Q: What chemical problem does this site on a HigB family toxin from Chitinophagaceae pose for a binder?

A: The target, part of a type II toxin-antitoxin system, presents strands bearing leucine, methionine and aromatic side chains, with arginines nearby. A binder has to cover the greasy surface while accommodating those charges.

Q: The target sequence is: MRLLARPIVNDFIRKHPPASVPLNDWFRKTEKADWRDFVHVKETFNSCDGIGNDRYVFNIGGNNYCVVAMINFRARFVYIRGVLTHAEYDSMRGKLDSL

The starting design, a 94-residue minibinder, is: NLYYTKKHLAEELIEVPIALVKKLKLKYKVTIEKDKNGKIIFEMIVKGSSKVRKVKGAFKDIVKLLKQEGAKVKAKIKDLDKKGKGVELKMIVN

Predicted structure:
């Protein structure tokens, strides 16, 4: 997949250095993947969940971090909308699909 | 905290159809021009098979996304034959 808005994740890592390893692993797996649909996404990331409006939530570093991304399967891109701590995710649950 | 702009999004999104034509092993020519004001002119010709329709669809999707993100976009699609084996794609982003 083609990753868009990667600087968002780099800014998060700068503020949360322990996130570096698990987020860079997510990048590598996502860039190498060729996801045709959500079933293929779950083969790579079993805990990934759809939240509507073409948005998906990825659980990263156990349950410490979340990536919210828009996925276009036809165009083969992943547009990163936000990176959250678990606490931030819980506080934004009703607003994540508008990211 | 985020320095990701509509212009950065446009610069990344124009690579989507290019990556797709390479993946699909289609014949293509691409011209990308950027001016000092950040105006982007994207032109692409794609030929070789009916798989051109996938590139055409992906181009429509990136235009839609740019408009949703508030970019000023002018886009044109010109079919090069009646069999759907060639397309010319043009986009201007301000």
């Amino acid at each position: 997949m083609r990753l868009l808005a990667r600087p968002i994740v780099n800014d998060f890592i700068r503020k949360h250095p322990p996130a570096s390893v698990p987020l860079n692993d997510w990048f590598r797996k996502t860039e190498k993947a060729d996801w045709r649909d959500f079933v293929h996404v779950k083969e790579t990331f079993n805990s990934c969940d759809g939240i509507g409006n073409d948005r998906y939530v990825f659980n990263i570093g156990g349950n410490n971090y979340c990536v919210v991304a828009m996925i276009n399967f036809r165009a083969r891109f992943v547009y990163i909308r936000g990176v959250l701590t678990h606490a931030e995710y819980d506080s934004m649950r009703g607003k994540l699909d508008s990211l | 905290n985020l320095y990701y702009t509509k212009k950065h999004l446009a610069e990344e999104l124009i690579e989507v159809p290019i990556a797709l034509v390479k993946k699909l092993k289609l014949k293509y020519k691409v011209t990308i021009e950027k001016d000092k004001n950040g105006k982007i002119i994207f032109e692409m010709i794609v030929k070789g098979s009916s798989k051109v329709r996938k590139v055409k669809g992906a181009f429509k999707d990136i235009v839609k996304l740019l408009k949703q993100e508030g970019a000023k976009v002018k886009a044109k699609i010109k079919d090069l034959d009646k069999k759907g084996k060639g397309v010319e794609l043009k986009m201007i982003v301000n």

How do they meet?

A: Mainly through the binder's first two helices and its N-terminal loop. All structures and outcomes here are computed, not measured.

Q: Tighter or looser binding after G86A, in the binder's fourth strand?

A: Tighter, by prediction, so this becomes the running best. Neither residue keeps contact with the target, though binder Y4 gains packing against target I8. Alanine may steady the strand, but that is an inference.

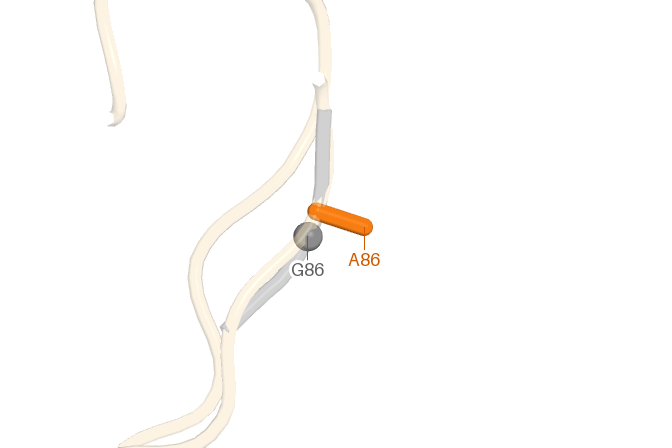
G86A, with no target residue near enough to draw; close-ups show old side chains in gray, new ones in orange and target residues in blue. Each close-up shows one of several predicted models, with close polar atoms joined by dashes; some don't hold up in repeat predictions, and the text doesn't count them.

Q: Would you expect Y3P, V16I, A19W and E69T together to help this binder engage the target?

A: No, predicted engagement seems unaffected, and the running best stays. In the first helix, I16 keeps target F77 and trades target A75 for R2, while the bulky W19 reaches target R2 and R76. However, loop position 3 lets go of target D11, and second-helix position 69 loses target Y79 and a salt bridge to R81. Gains and losses may cancel.

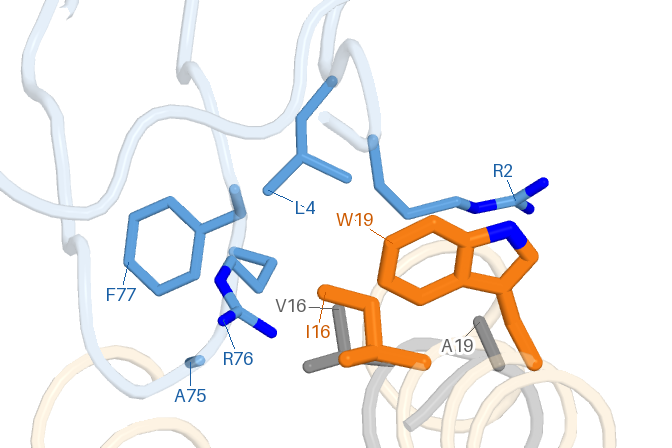
V16I and A19W beside target R2, L4, A75, R76 and F77.

Q: What's the binding verdict on L65Y, in the second helix?

A: Unfavorable: much weaker predicted binding. Leucine lies against target M70, F77 and Y79, whereas tyrosine keeps only the first two, and binder V16, D61 and E69 also lose packing. This hydrophobic patch probably has little room for a rigid ring.

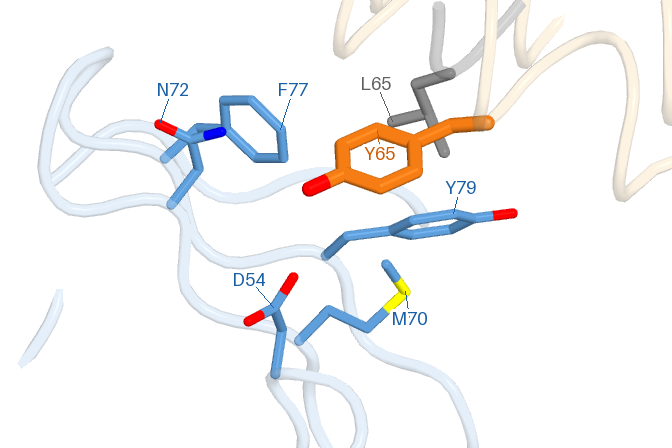
L65Y among target D54, M70, N72, F77 and Y79.

Q: Does the L20N variant show enhanced affinity over the running best?

A: No, predicted affinity is greatly diminished, with no reliable placement on the target. Binder L20, in the first helix, only grazes target R74, so its contacts hardly explain this. Polar asparagine, a poor helix former, may unsettle the binder's own fold.

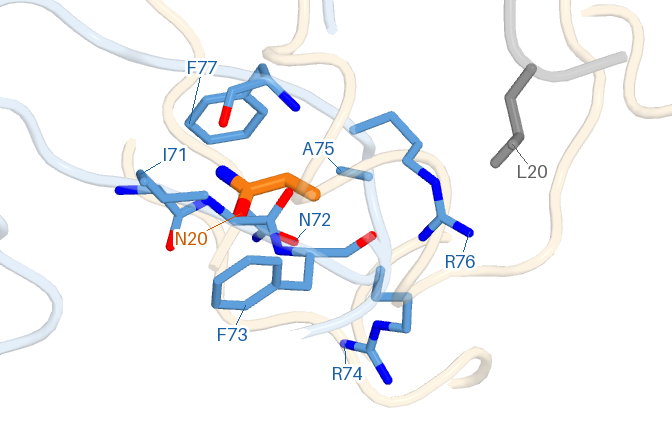
L20N overlaid on the earlier pose, near target N72, R74, A75, R76 and F77.

Q: Tighter or looser after L9M with E12I, both in the first helix?

A: Far looser in the prediction, and the docking becomes uncertain. Binder L9 rested on target Y79, while E12 lay against target L4 and hydrogen-bonded to the backbone of target A5. Isoleucine's side chain cannot make that bond, though either mutation could be responsible.

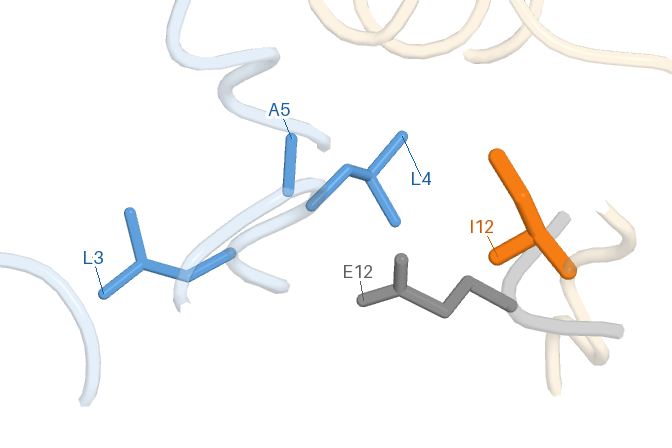
E12I superimposed on the earlier pose, with target L3, L4 and A5.

Q: Would you expect Y4L plus D61P to help?

A: No, the pair should hinder engagement severely. Loop position 4 gives up target A5, I8 and Y79. In the second helix, P61 touches target N72 and A75 but lacks aspartate's hydrogen bond to N72 and salt bridge to target R74. Binder G57 also loses its backbone hydrogen bond to that arginine, perhaps because proline distorts the helix.

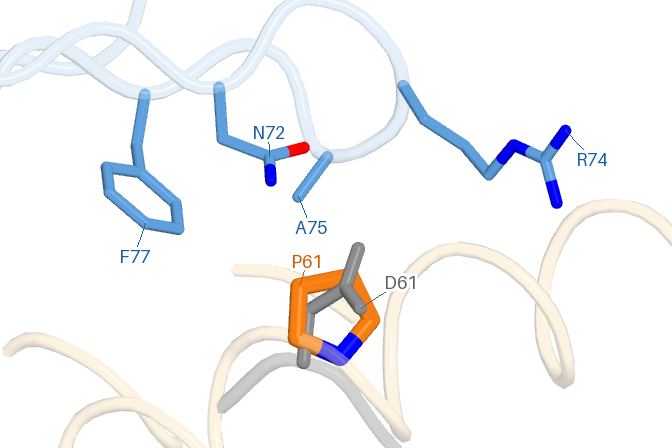
D61P facing target N72, R74, A75 and F77.

Q: What's the verdict on E12Y with L65F?

A: Unfavorable: modelled binding is much weaker, and the binder shifts position. Y12 leans on target A5 and Y79 without glutamate's hydrogen bond. F65 keeps target M70 but loses F77 and Y79. That fits a dislike of rings at position 65, although this round cannot separate the two effects.

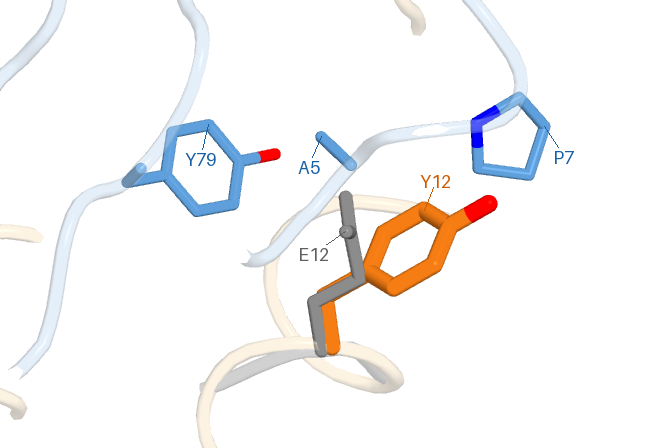
E12Y with target A5, P7 and Y79, the old binder overlaid on the new pose.

Q: Does the variant with L9R and E69Q show enhanced affinity?

A: No, computed affinity falls sharply, and no trustworthy arrangement emerges. Both original residues touched target Y79, and E69 paired with target R81. Plausibly, arginine brings charge to a hydrophobic contact while neutral glutamine forfeits the salt bridge.

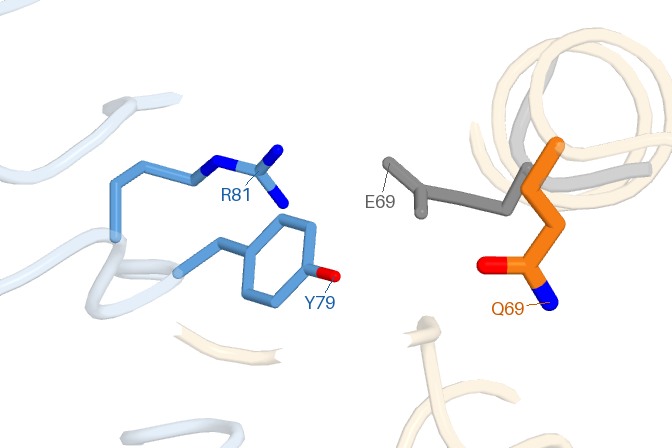
E69Q placed on the earlier pose, beside target Y79 and R81.

Q: Tighter or looser after E12N alone?

A: Far looser, as predicted here, with no dependable bound position. This round isolates binder position 12. Asparagine can form hydrogen bonds, but it is shorter and uncharged, so glutamate's reach or charge probably matters for lying along target L4 and meeting the backbone of A5.

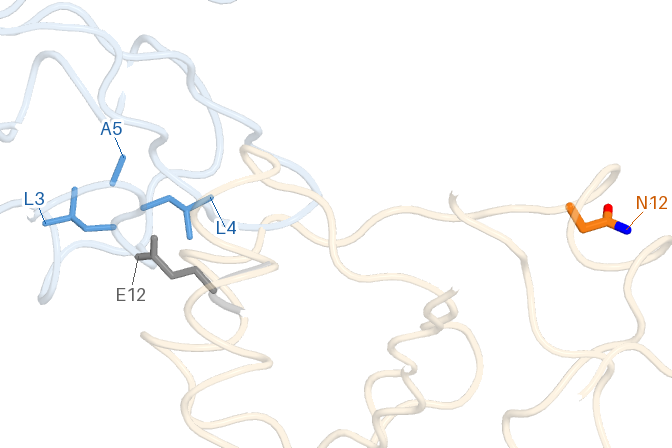
E12N overlaid on the earlier pose, with target L3, L4 and A5.

Q: Would you expect L2P, K47R, I77V and K85Y to help?

A: Yes, they should help, and all four join G86A in the running best. Binder positions 2 and 85 lie in loops, 47 and 77 in strands. None holds a steady target contact before or after, so the contacts leave this gain unexplained.

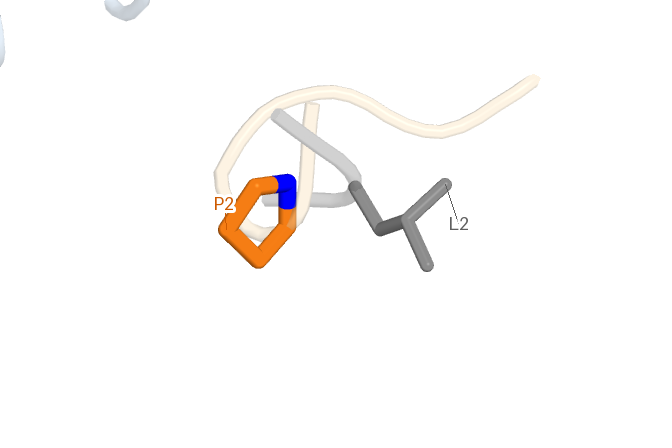
L2P, with no target residue close enough to show.

Q: What's the binding verdict on V16R, K23G, K54E and A58Q?

A: Unfavorable: far weaker predicted binding, with the complex unresolved. In the first helix, V16 covered target A75 and F77, and K23 formed a salt bridge with target D34. In the second, K54 brushed target R74 and A58 sat against target A75. Larger polar residues may crowd that alanine, and glycine cannot keep the bridge, but no single cause is isolated.

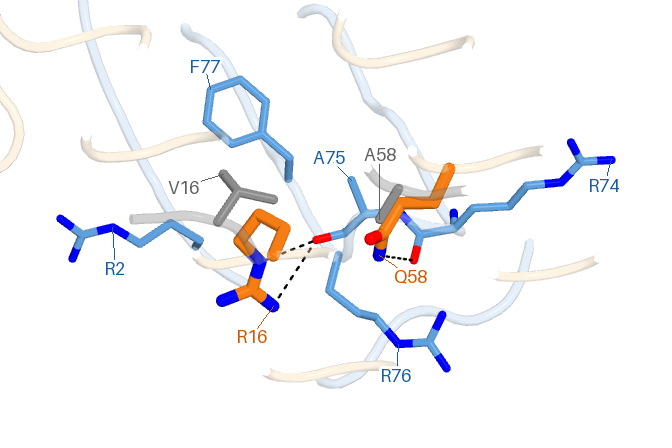
V16R and A58Q with target R2, R74, A75, R76 and F77.

Q: Does Y4M with L9V enhance affinity over the running best?

A: No, expected affinity is much diminished. Binder Y4 spanned target A5, P7, I8 and Y79, of which methionine retains only A5. The shorter V9 scarcely reaches target Y79. Both changes seem to leave nonpolar surface less well covered.

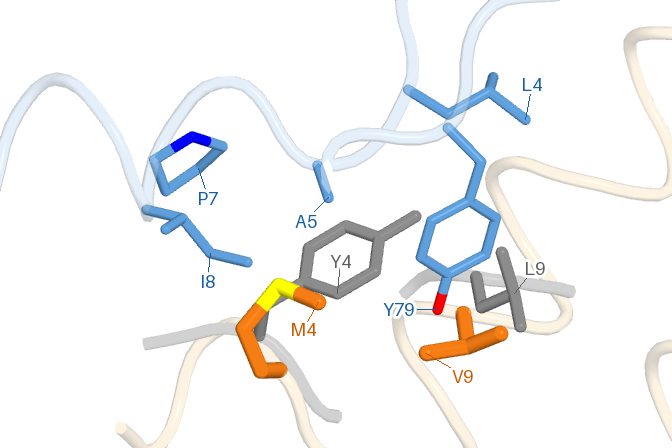
Y4M and L9V near target L4, A5, P7, I8 and Y79.

Q: Tighter or looser after N37S and I45V?

A: Neither, really, in the prediction, so they are not kept. These modest changes, in a binder loop and the second strand, involve no lasting target contact before or after.

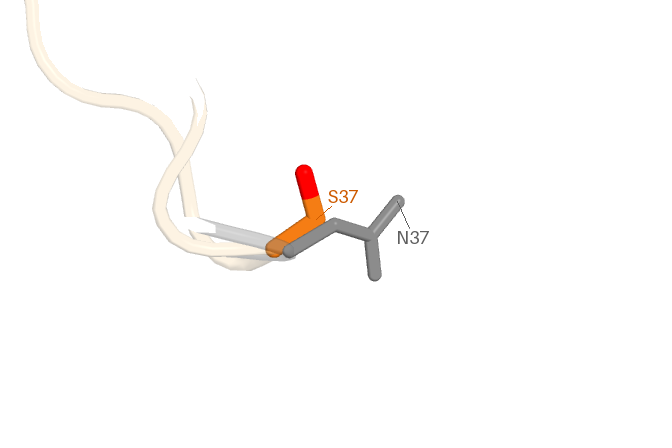
N37S, with no target residue within drawing range.

Q: Would you expect R53K to help engagement?

A: No, modelled engagement seems unaffected, and arginine stays. This second-helix swap preserves positive charge, and neither side chain holds on to the target. Binder E15 picks up contact with target R2, without evident benefit.

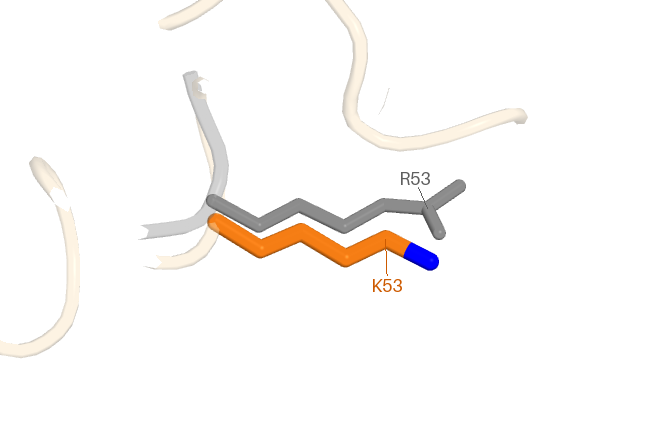
R53K, with no target residue near enough to appear.

Q: What's the verdict on I41T?

A: Indifferent: no real change in predicted binding, so the running best stands. Neither residue at this second-strand position steadily touches the target, and both have the beta-branched shape that suits strands.

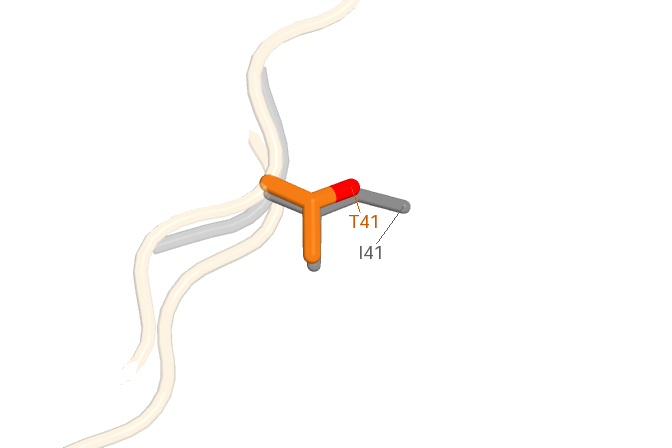
I41T, with no target residue close enough to draw.

Q: Does reverting with R47K, V77I, Y85K and A86G enhance affinity?

A: No, predicted affinity is comparable, and the running best is unchanged. These strand and loop positions still lack steady target contacts, while binder E15 again meets target R2. The variant differs from the start only by L2P, which suggests that this proline can sustain the advantage so far, perhaps by restraining the N-terminal loop.

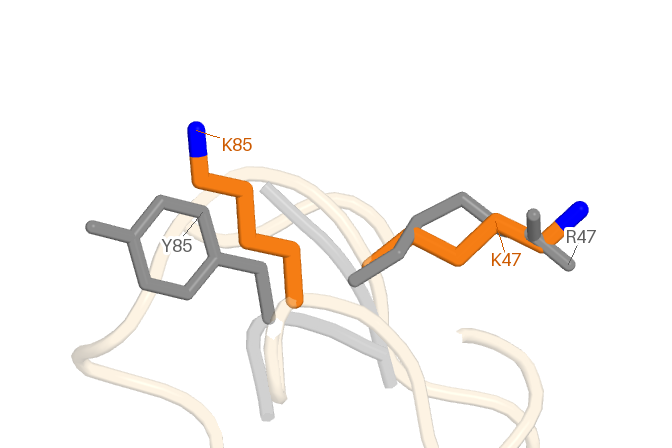
R47K and Y85K, with no target residue in drawing range.

Q: Tighter or looser after P17L with I41T?

A: Tighter, the prediction says, and both are carried forward. Neither position contacts the target steadily, but binder V16 gains target R2 and L4, and binder A19 gains R2, while binder Y3 loses its packing on target D11. Since I41T alone made little difference, P17L is the likelier cause. Replacing proline may let the first helix settle more closely against the target.

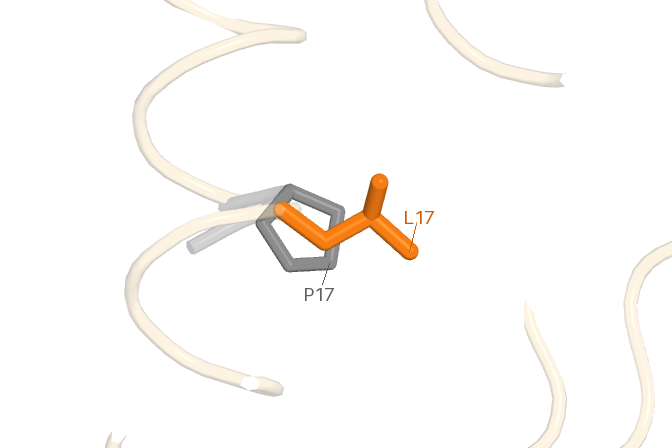
P17L, with no target residue near enough to show.

Q: Would you expect Y4M with E12W to help?

A: No, they should hinder engagement greatly, and the binder has no convincing placement. Y4 had covered target A5 and I8. Tryptophan is bulky and cannot replace glutamate as a hydrogen-bond acceptor at the backbone of target A5, which may account for part of the loss.

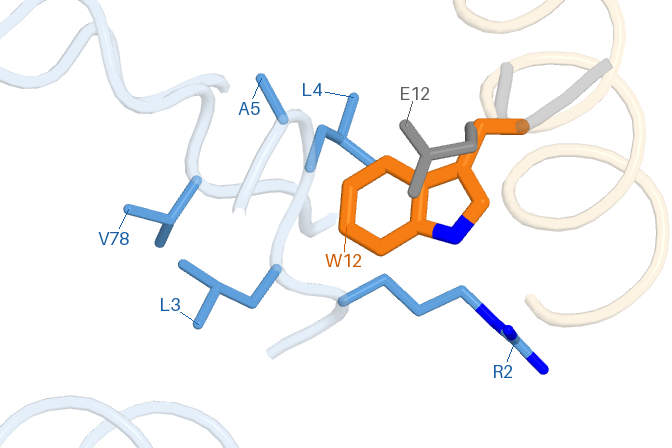
E12W superimposed on the earlier pose, with target R2, L3, L4, A5 and V78.

Q: What's the binding verdict on Y3F with L9Y?

A: Unfavorable: weaker predicted binding. Binder Y3 only skimmed target P7, D11 and R14, and F3 makes no lasting contact. Y9 keeps target Y79 and adds L4 and A5, but binder Y4 and E12 lose their hold on target A5, and V16 loses target L4. The larger ring may gain its contacts by displacing its neighbors.

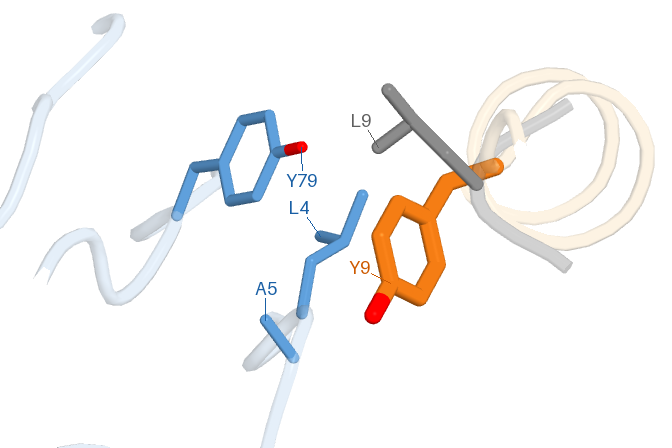
L9Y beside target L4, A5 and Y79.

Q: Which design is best overall?

A: The one carrying L2P, P17L, I41T, K47R, I77V, K85Y and G86A. It is predicted to bind far better than the start, with a confidently modelled interface, although none of those residues steadily contacts the target.

Its sequence is: NPYYTKKHLAEELIEVLIALVKKLKLKYKVTIEKDKNGKITFEMIVRGSSKVRKVKGAFKDIVKLLKQEGAKVKAKVKDLDKKGYAVELKMIVN

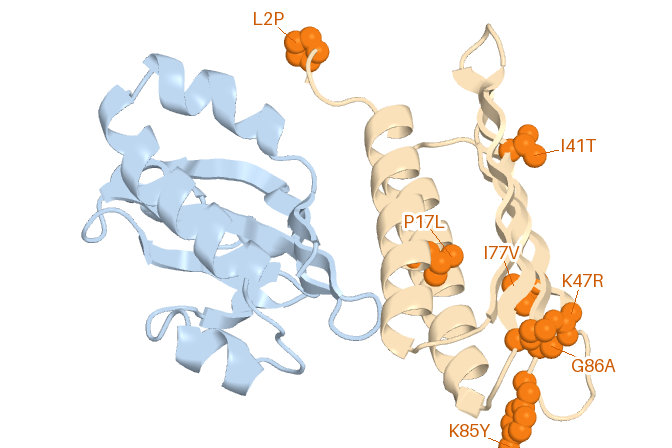
The whole final complex, with the target pale blue, the binder pale orange and side chains that differ from the start as orange spheres.

Q: So what does this target want from a binder?

A: The predictions favor a center of moderately sized aliphatic side chains: binder L9 on target Y79, L13 and V16 on target L4 and F77, and L65 across target M70, F77 and Y79. Beside these, the binder's small A58 fits against target A75, aromatic Y4 covers target A5 and I8, and L20 rests on target R76.

Around that center they favor matched polar partners. The clearest case is binder E12, which bonds to the backbone of target A5. Binder D61 engages target N72 and R74, the G57 backbone also meets R74, E69 pairs with target R81, and K23 with target D34, though none of these is tested alone.

The predictions argue against replacing binder E12, putting a ring at 65 or placing asparagine at 20. From combined mutations only, they also discourage changing Y4 or L9, proline at 61, and large polar residues at 16 and 58. They favor keeping the contact residues and seeking gains in the scaffold that presents them.